Editing a helical minibinder against a DUF2190 family protein

The starting design is an 89-residue minibinder that lays its first two helices across a largely loop-built surface of a DUF2190 family protein from Alphaproteobacteria. All structures and effects on binding described here are computational predictions, not measurements.

Target sequence: MKNFIQEGRYLTVPAPYNVEAGDGLQVGQIFGVAAEAALSGDDVDIDTNGAYELDKAPSQAWGLGALVYWDDTNKYCTTTASGNLLIGAATAVVAGGAGDTLGSVRLNGSARANEAV

Starting binder: SIERGERAVDHVRDITRRAQDRRRELRQRDPGSESTQRGVEFLRRRVRGARRFTQKSIRKLERYRGDPEGARVLIRELERLDRQLDAIF

From helix 1, Arg4, Arg7 and His11 lie against the target's Leu39, and Arg4 also pairs with its Asp42. The binder's Ile15 and Arg18 meet the target's Glu20. From helix 2, Arg46 forms salt bridges with the target's Glu20 and Asp23, Phe53 covers its Ala37, Ala38 and Leu39, and Lys56 pairs with its Glu36. Each round edits the running best, initially this design.

1. Leucine in place of Ile15, glutamate in place of Asp21 and glutamate in place of Gln84 score below the starting design. Leucine rests on the target's Glu20 as isoleucine did, and the other two positions have no steady target contact before or after. The contacts do not explain the decline.

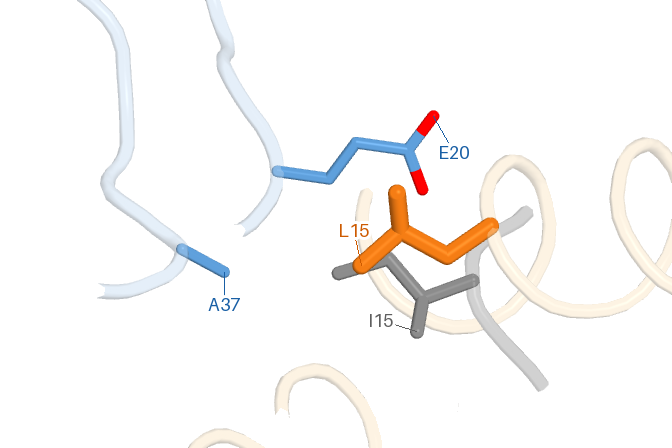
Leucine in place of Ile15 near the target's Glu20 and Ala37, with old side chains gray, new ones orange and target residues blue in all close-ups. Dashes in these pictures mark polar contacts in a single prediction; a bond that most other predictions lack is treated as absent in the text.

2. With glycine in place of Ile15, glutamate in place of Arg45 and asparagine in place of Phe53, predicted affinity is far lower. The model cannot place this binder reliably. Two hydrophobic contact residues are removed and a peripheral charge is reversed, so no single edit can be blamed.

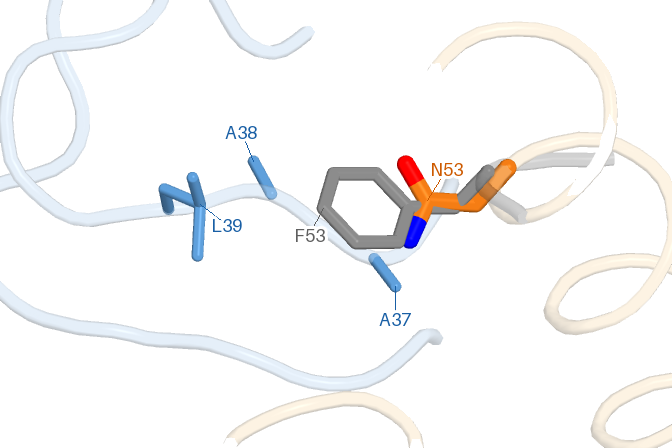
Asparagine in place of Phe53, overlaid on the earlier pose beside the target's Ala37, Ala38 and Leu39.

3. Lysine in place of Phe53, on its own, scores far below the running best. Again no dependable binding arrangement emerges. The ring had covered the target's Ala37, Ala38 and Leu39, and a flexible, charged side chain is probably a poor cover for that nonpolar patch.

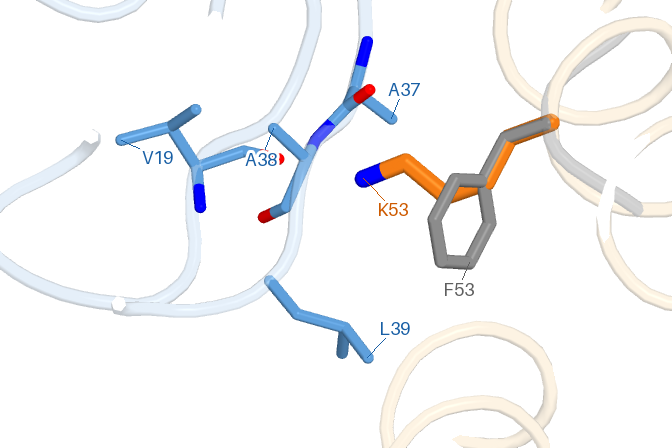
Lysine in place of Phe53, overlaid on the earlier pose with the target's Val19, Ala37, Ala38 and Leu39.

4. Phenylalanine in place of His11 gives higher predicted affinity and becomes the running best. Histidine touched the target's Asn18, Val19 and Leu39 and hydrogen-bonded to the Val19 backbone. Phenylalanine gives up that bond but still lies against Asn18 and Leu39, suggesting that a nonpolar ring is worth more here than the polar link.

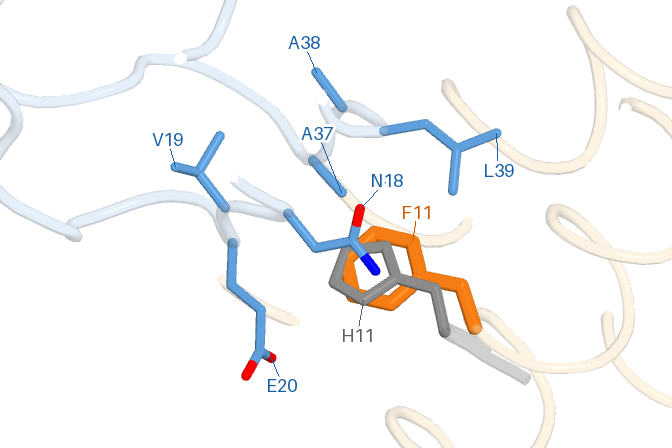
Phenylalanine in place of His11 among the target's Asn18, Val19, Glu20 and Ala37 to Leu39.

5. Methionine in place of Ile15, asparagine in place of Arg52 and lysine in place of Phe53 together score far below the running best. Methionine adds the target's Ala37 to its Glu20 contact, asparagine drops a faint contact with Glu36, and lysine reaches Asp42 while touching Ala37 and Leu39. The binder's Arg7 no longer rests on Leu39. Given round 3, losing the ring is the likeliest cause, despite the new salt bridge.

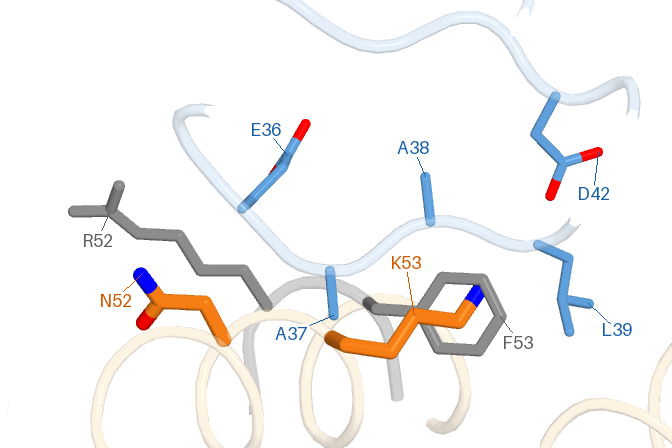
Lysine in place of Phe53 and asparagine in place of Arg52, with the target's Glu36 to Leu39 and Asp42.

6. Asparagine in place of Phe42 leaves predicted affinity essentially unchanged, and the running best stands. The ring only grazed the target's Ala21 and Gly22. Asparagine settles against its Leu102, while the binder's Arg46 loses its packing against Glu20. An aromatic residue seems dispensable here at this stage.

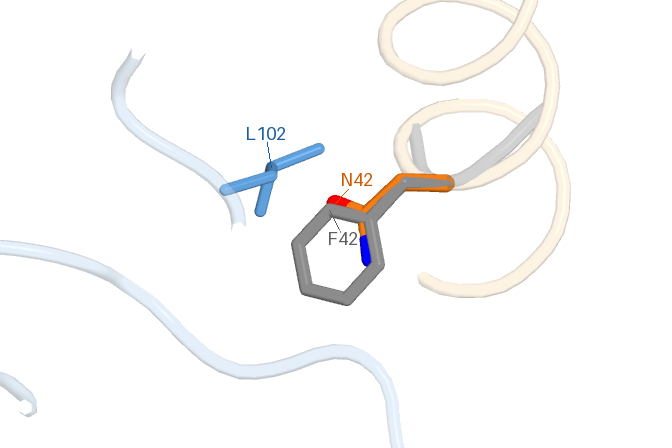
Asparagine in place of Phe42 near the target's Leu102, with the old binder overlaid on the new pose.

7. Predicted affinity is far lower with threonine in place of Arg46. Arginine formed salt bridges with the target's Glu20 and Asp23 and a hydrogen bond to its Ala21 backbone, whereas threonine merely brushes Glu20. This acidic pair apparently needs a long, positively charged partner.

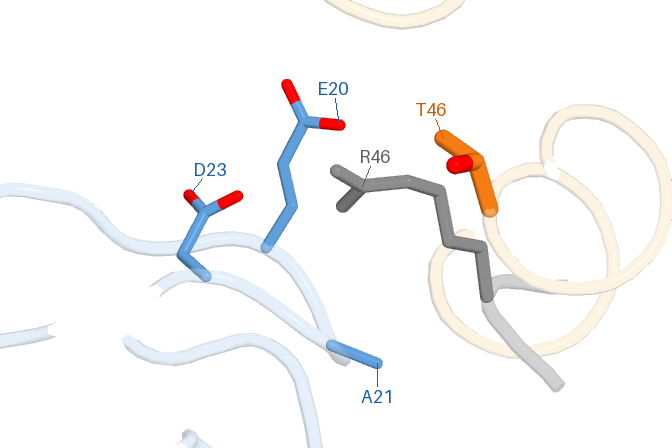
Threonine in place of Arg46, facing the target's Glu20, Ala21 and Asp23.

8. Serine in place of Phe11, lysine in place of Ile15 and glutamine in place of Phe42 yield a design that scores far below the running best. Its placement is uncertain. Losing nonpolar cover over the target's Asn18, Leu39 and Glu20 is a plausible cause, particularly as position 42 has already tolerated an amide.

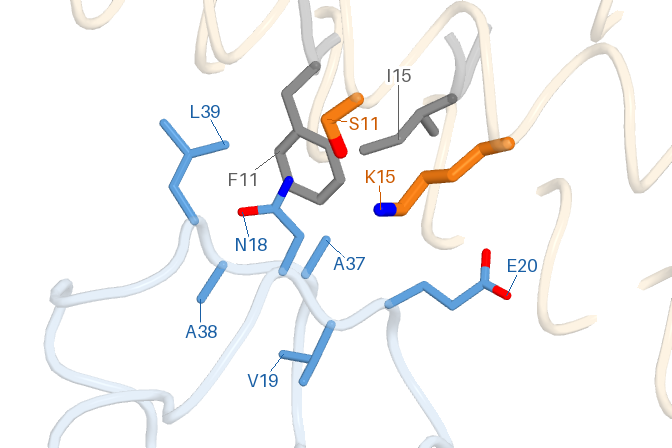
Serine in place of Phe11 and lysine in place of Ile15, with the target's Asn18 to Glu20 and Ala37 to Leu39.

9. Alanine in place of Gly49 scores above the running best and is carried forward. Glycine lightly touched the target's Ala21, Glu36 and Ala37, and alanine just reaches Ala21, so contacts do not account for the gain. Alanine's greater helix propensity may steady helix 2.

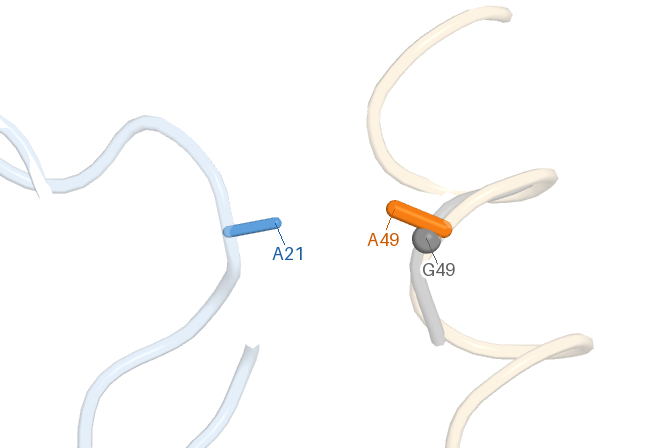
Alanine in place of Gly49 near the target's Ala21, with the old binder overlaid on the new pose.

10. With arginine in place of Ile15, glutamate in place of Arg18 and leucine in place of Arg45, predicted affinity is much lower. No trustworthy complex is modelled. Arg18 had paired with the target's Glu20, which glutamate would likely repel, and Arg45 had by now paired with its Glu53, which leucine cannot do. Their separate effects are unknown.

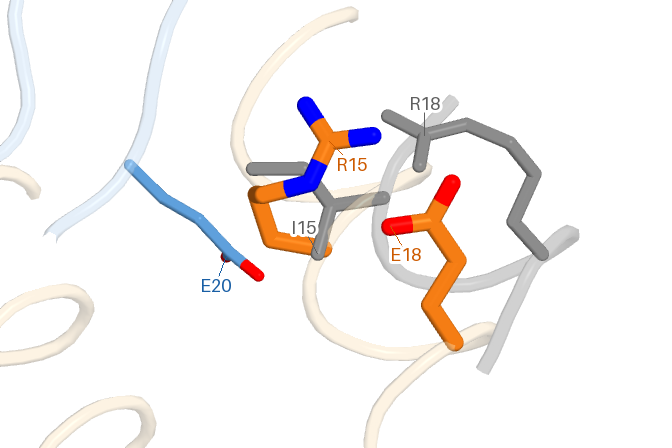
Arginine in place of Ile15 and glutamate in place of Arg18, beside the target's Glu20.

11. Arginine in place of Ser35 scores about level with the running best and is not kept. Serine's hydrogen bond to the target's Asp100 gives way to a glancing contact with Gly99. The binder's Phe11, Phe42 and Lys56 also lose contacts with the target's Glu20, Leu102 and Glu36, respectively. Why these losses cost so little is unclear.

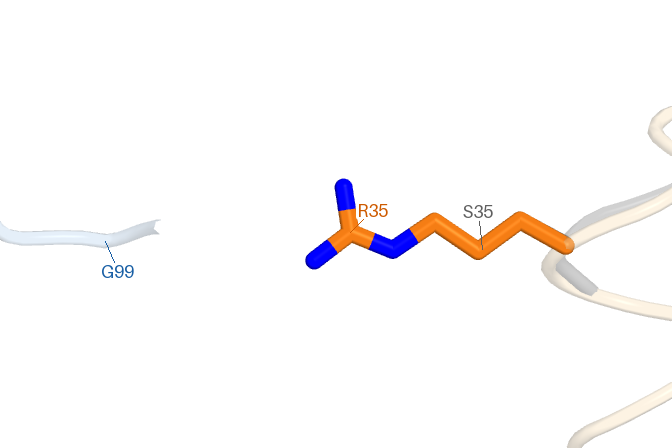
Arginine in place of Ser35 near the target's Gly99, with the old binder overlaid on the new pose.

12. Histidine in place of Arg4, glutamine in place of Gly39 and lysine in place of Arg46 give higher predicted affinity, and all three enter the running best. Histidine stays on the target's Leu39 and exchanges the Asp42 salt bridge for a hydrogen bond and packing. Lysine preserves the bridges to Glu20 and Asp23. Where glycine scarcely reached the target's Leu102, glutamine packs against it and hydrogen-bonds to Thr101 and the Gly99 backbone. The binder's Arg22 also gains a bond to Thr101. This firmer hold on the loop may explain the gain, though no edit is isolated.

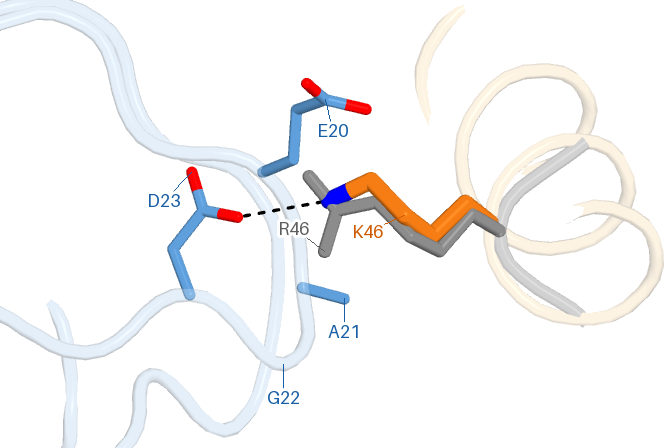
Lysine in place of Arg46, with the target's Glu20, Ala21, Gly22 and Asp23.

13. Tyrosine in place of Arg29, valine in place of Gln39 and asparagine in place of Phe53 score far below the running best. Tyrosine, in a binder loop, still touches the target's Gly99 but lacks arginine's backbone bond. Valine loses both of glutamine's hydrogen bonds, and asparagine keeps Ala37 but not Leu39. Helix 1 also sheds contacts with the target's Asp42 and Glu20, so the damage appears widespread.

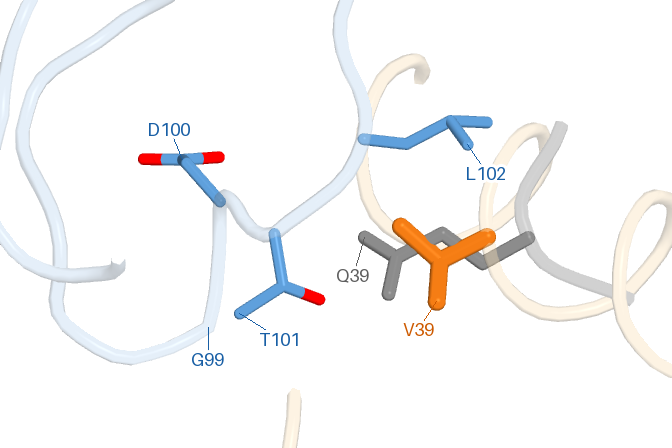
Valine in place of Gln39, beside the target's Gly99, Asp100, Thr101 and Leu102.

14. Lysine in place of Arg18 makes no appreciable difference to predicted affinity, and arginine stays. Both form a salt bridge with the target's Glu20, suggesting that the charge matters more than the group carrying it.

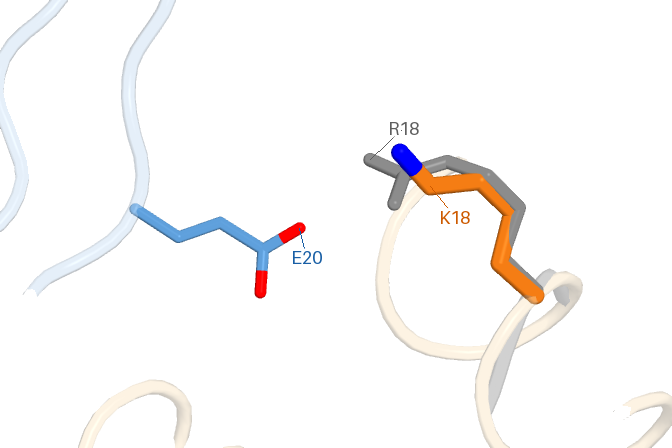
Lysine in place of Arg18, facing the target's Glu20.

15. Phenylalanine in place of His4, tyrosine in place of Arg7 and glutamine in place of Arg38 leave predicted affinity far lower. The binder shifts on the target. Phenylalanine keeps the target's Leu39 but loses Asp42, tyrosine hardly reaches Leu39 and lacks the Ser40 backbone bond, and glutamine drops faint contacts with Glu53 and Leu102. The lost hydrogen bonds may have held helix 1 in register.

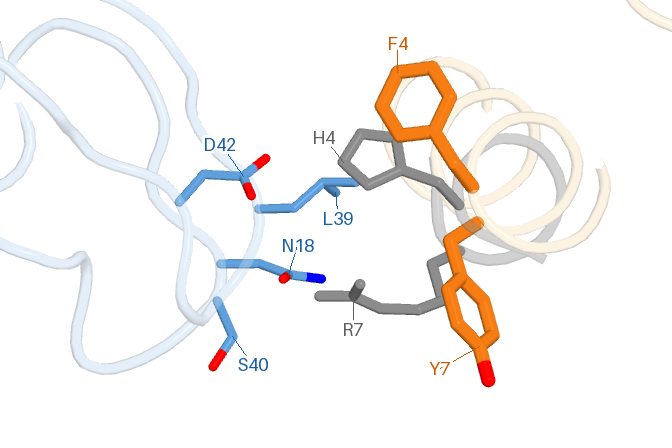
Phenylalanine in place of His4 and tyrosine in place of Arg7, with the target's Asn18, Leu39, Ser40 and Asp42.

16. Arginine in place of Phe42 scores below the running best. The ring now lies against the target's Glu53 and Leu102. Arginine keeps Leu102 and forms salt bridges with Glu53 and Asp55, but the binder's Arg22, Arg29 and Ser35 lose contacts with the target's Thr101, Gly99 and Asp100. Disturbing that loop interface may outweigh the new charge pairs.

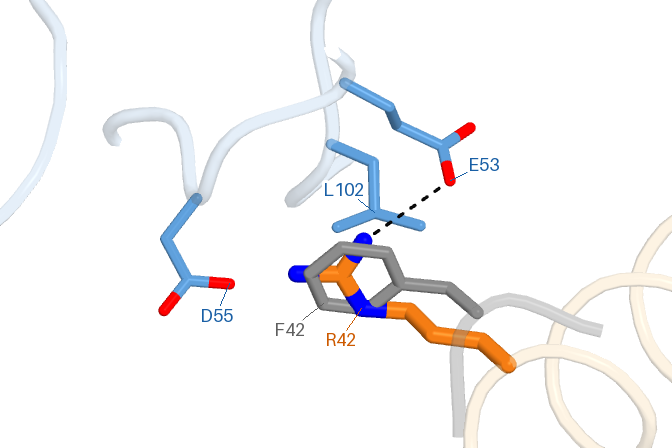
Arginine in place of Phe42, with the target's Glu53, Asp55 and Leu102.

The overall best is the design from round 12, which carries His4, Phe11, Gln39, Lys46 and Ala49. It scores far above the start, and its interface is modelled with confidence.

Final binder: SIEHGERAVDFVRDITRRAQDRRRELRQRDPGSESTQRQVEFLRRKVRAARRFTQKSIRKLERYRGDPEGARVLIRELERLDRQLDAIF

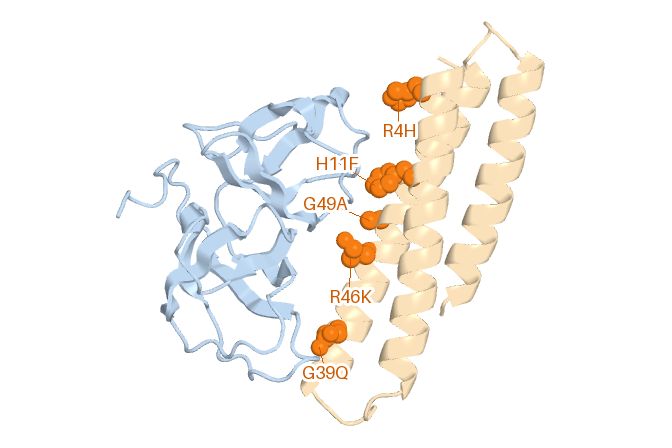
The final complex, with the target pale blue, the binder pale orange and side chains that differ from the start as orange spheres.

For this target, the predictions favor phenylalanine at binder positions 11 and 53, both against the target's Leu39, and long, basic side chains at 18 and 46, facing its Glu20 and, for 46, Asp23. They support alanine over glycine at 49. On the less direct evidence of combined edits, they also favor isoleucine at 15, hydrogen-bonding residues at 4 and 7 near the target's Asp42 and Ser40, and glutamine at 39 against its Gly99 to Leu102 loop. They argue against polar replacements at 53, a short neutral residue at 46 and arginine at 42, whose added salt bridges come with a looser hold on that loop.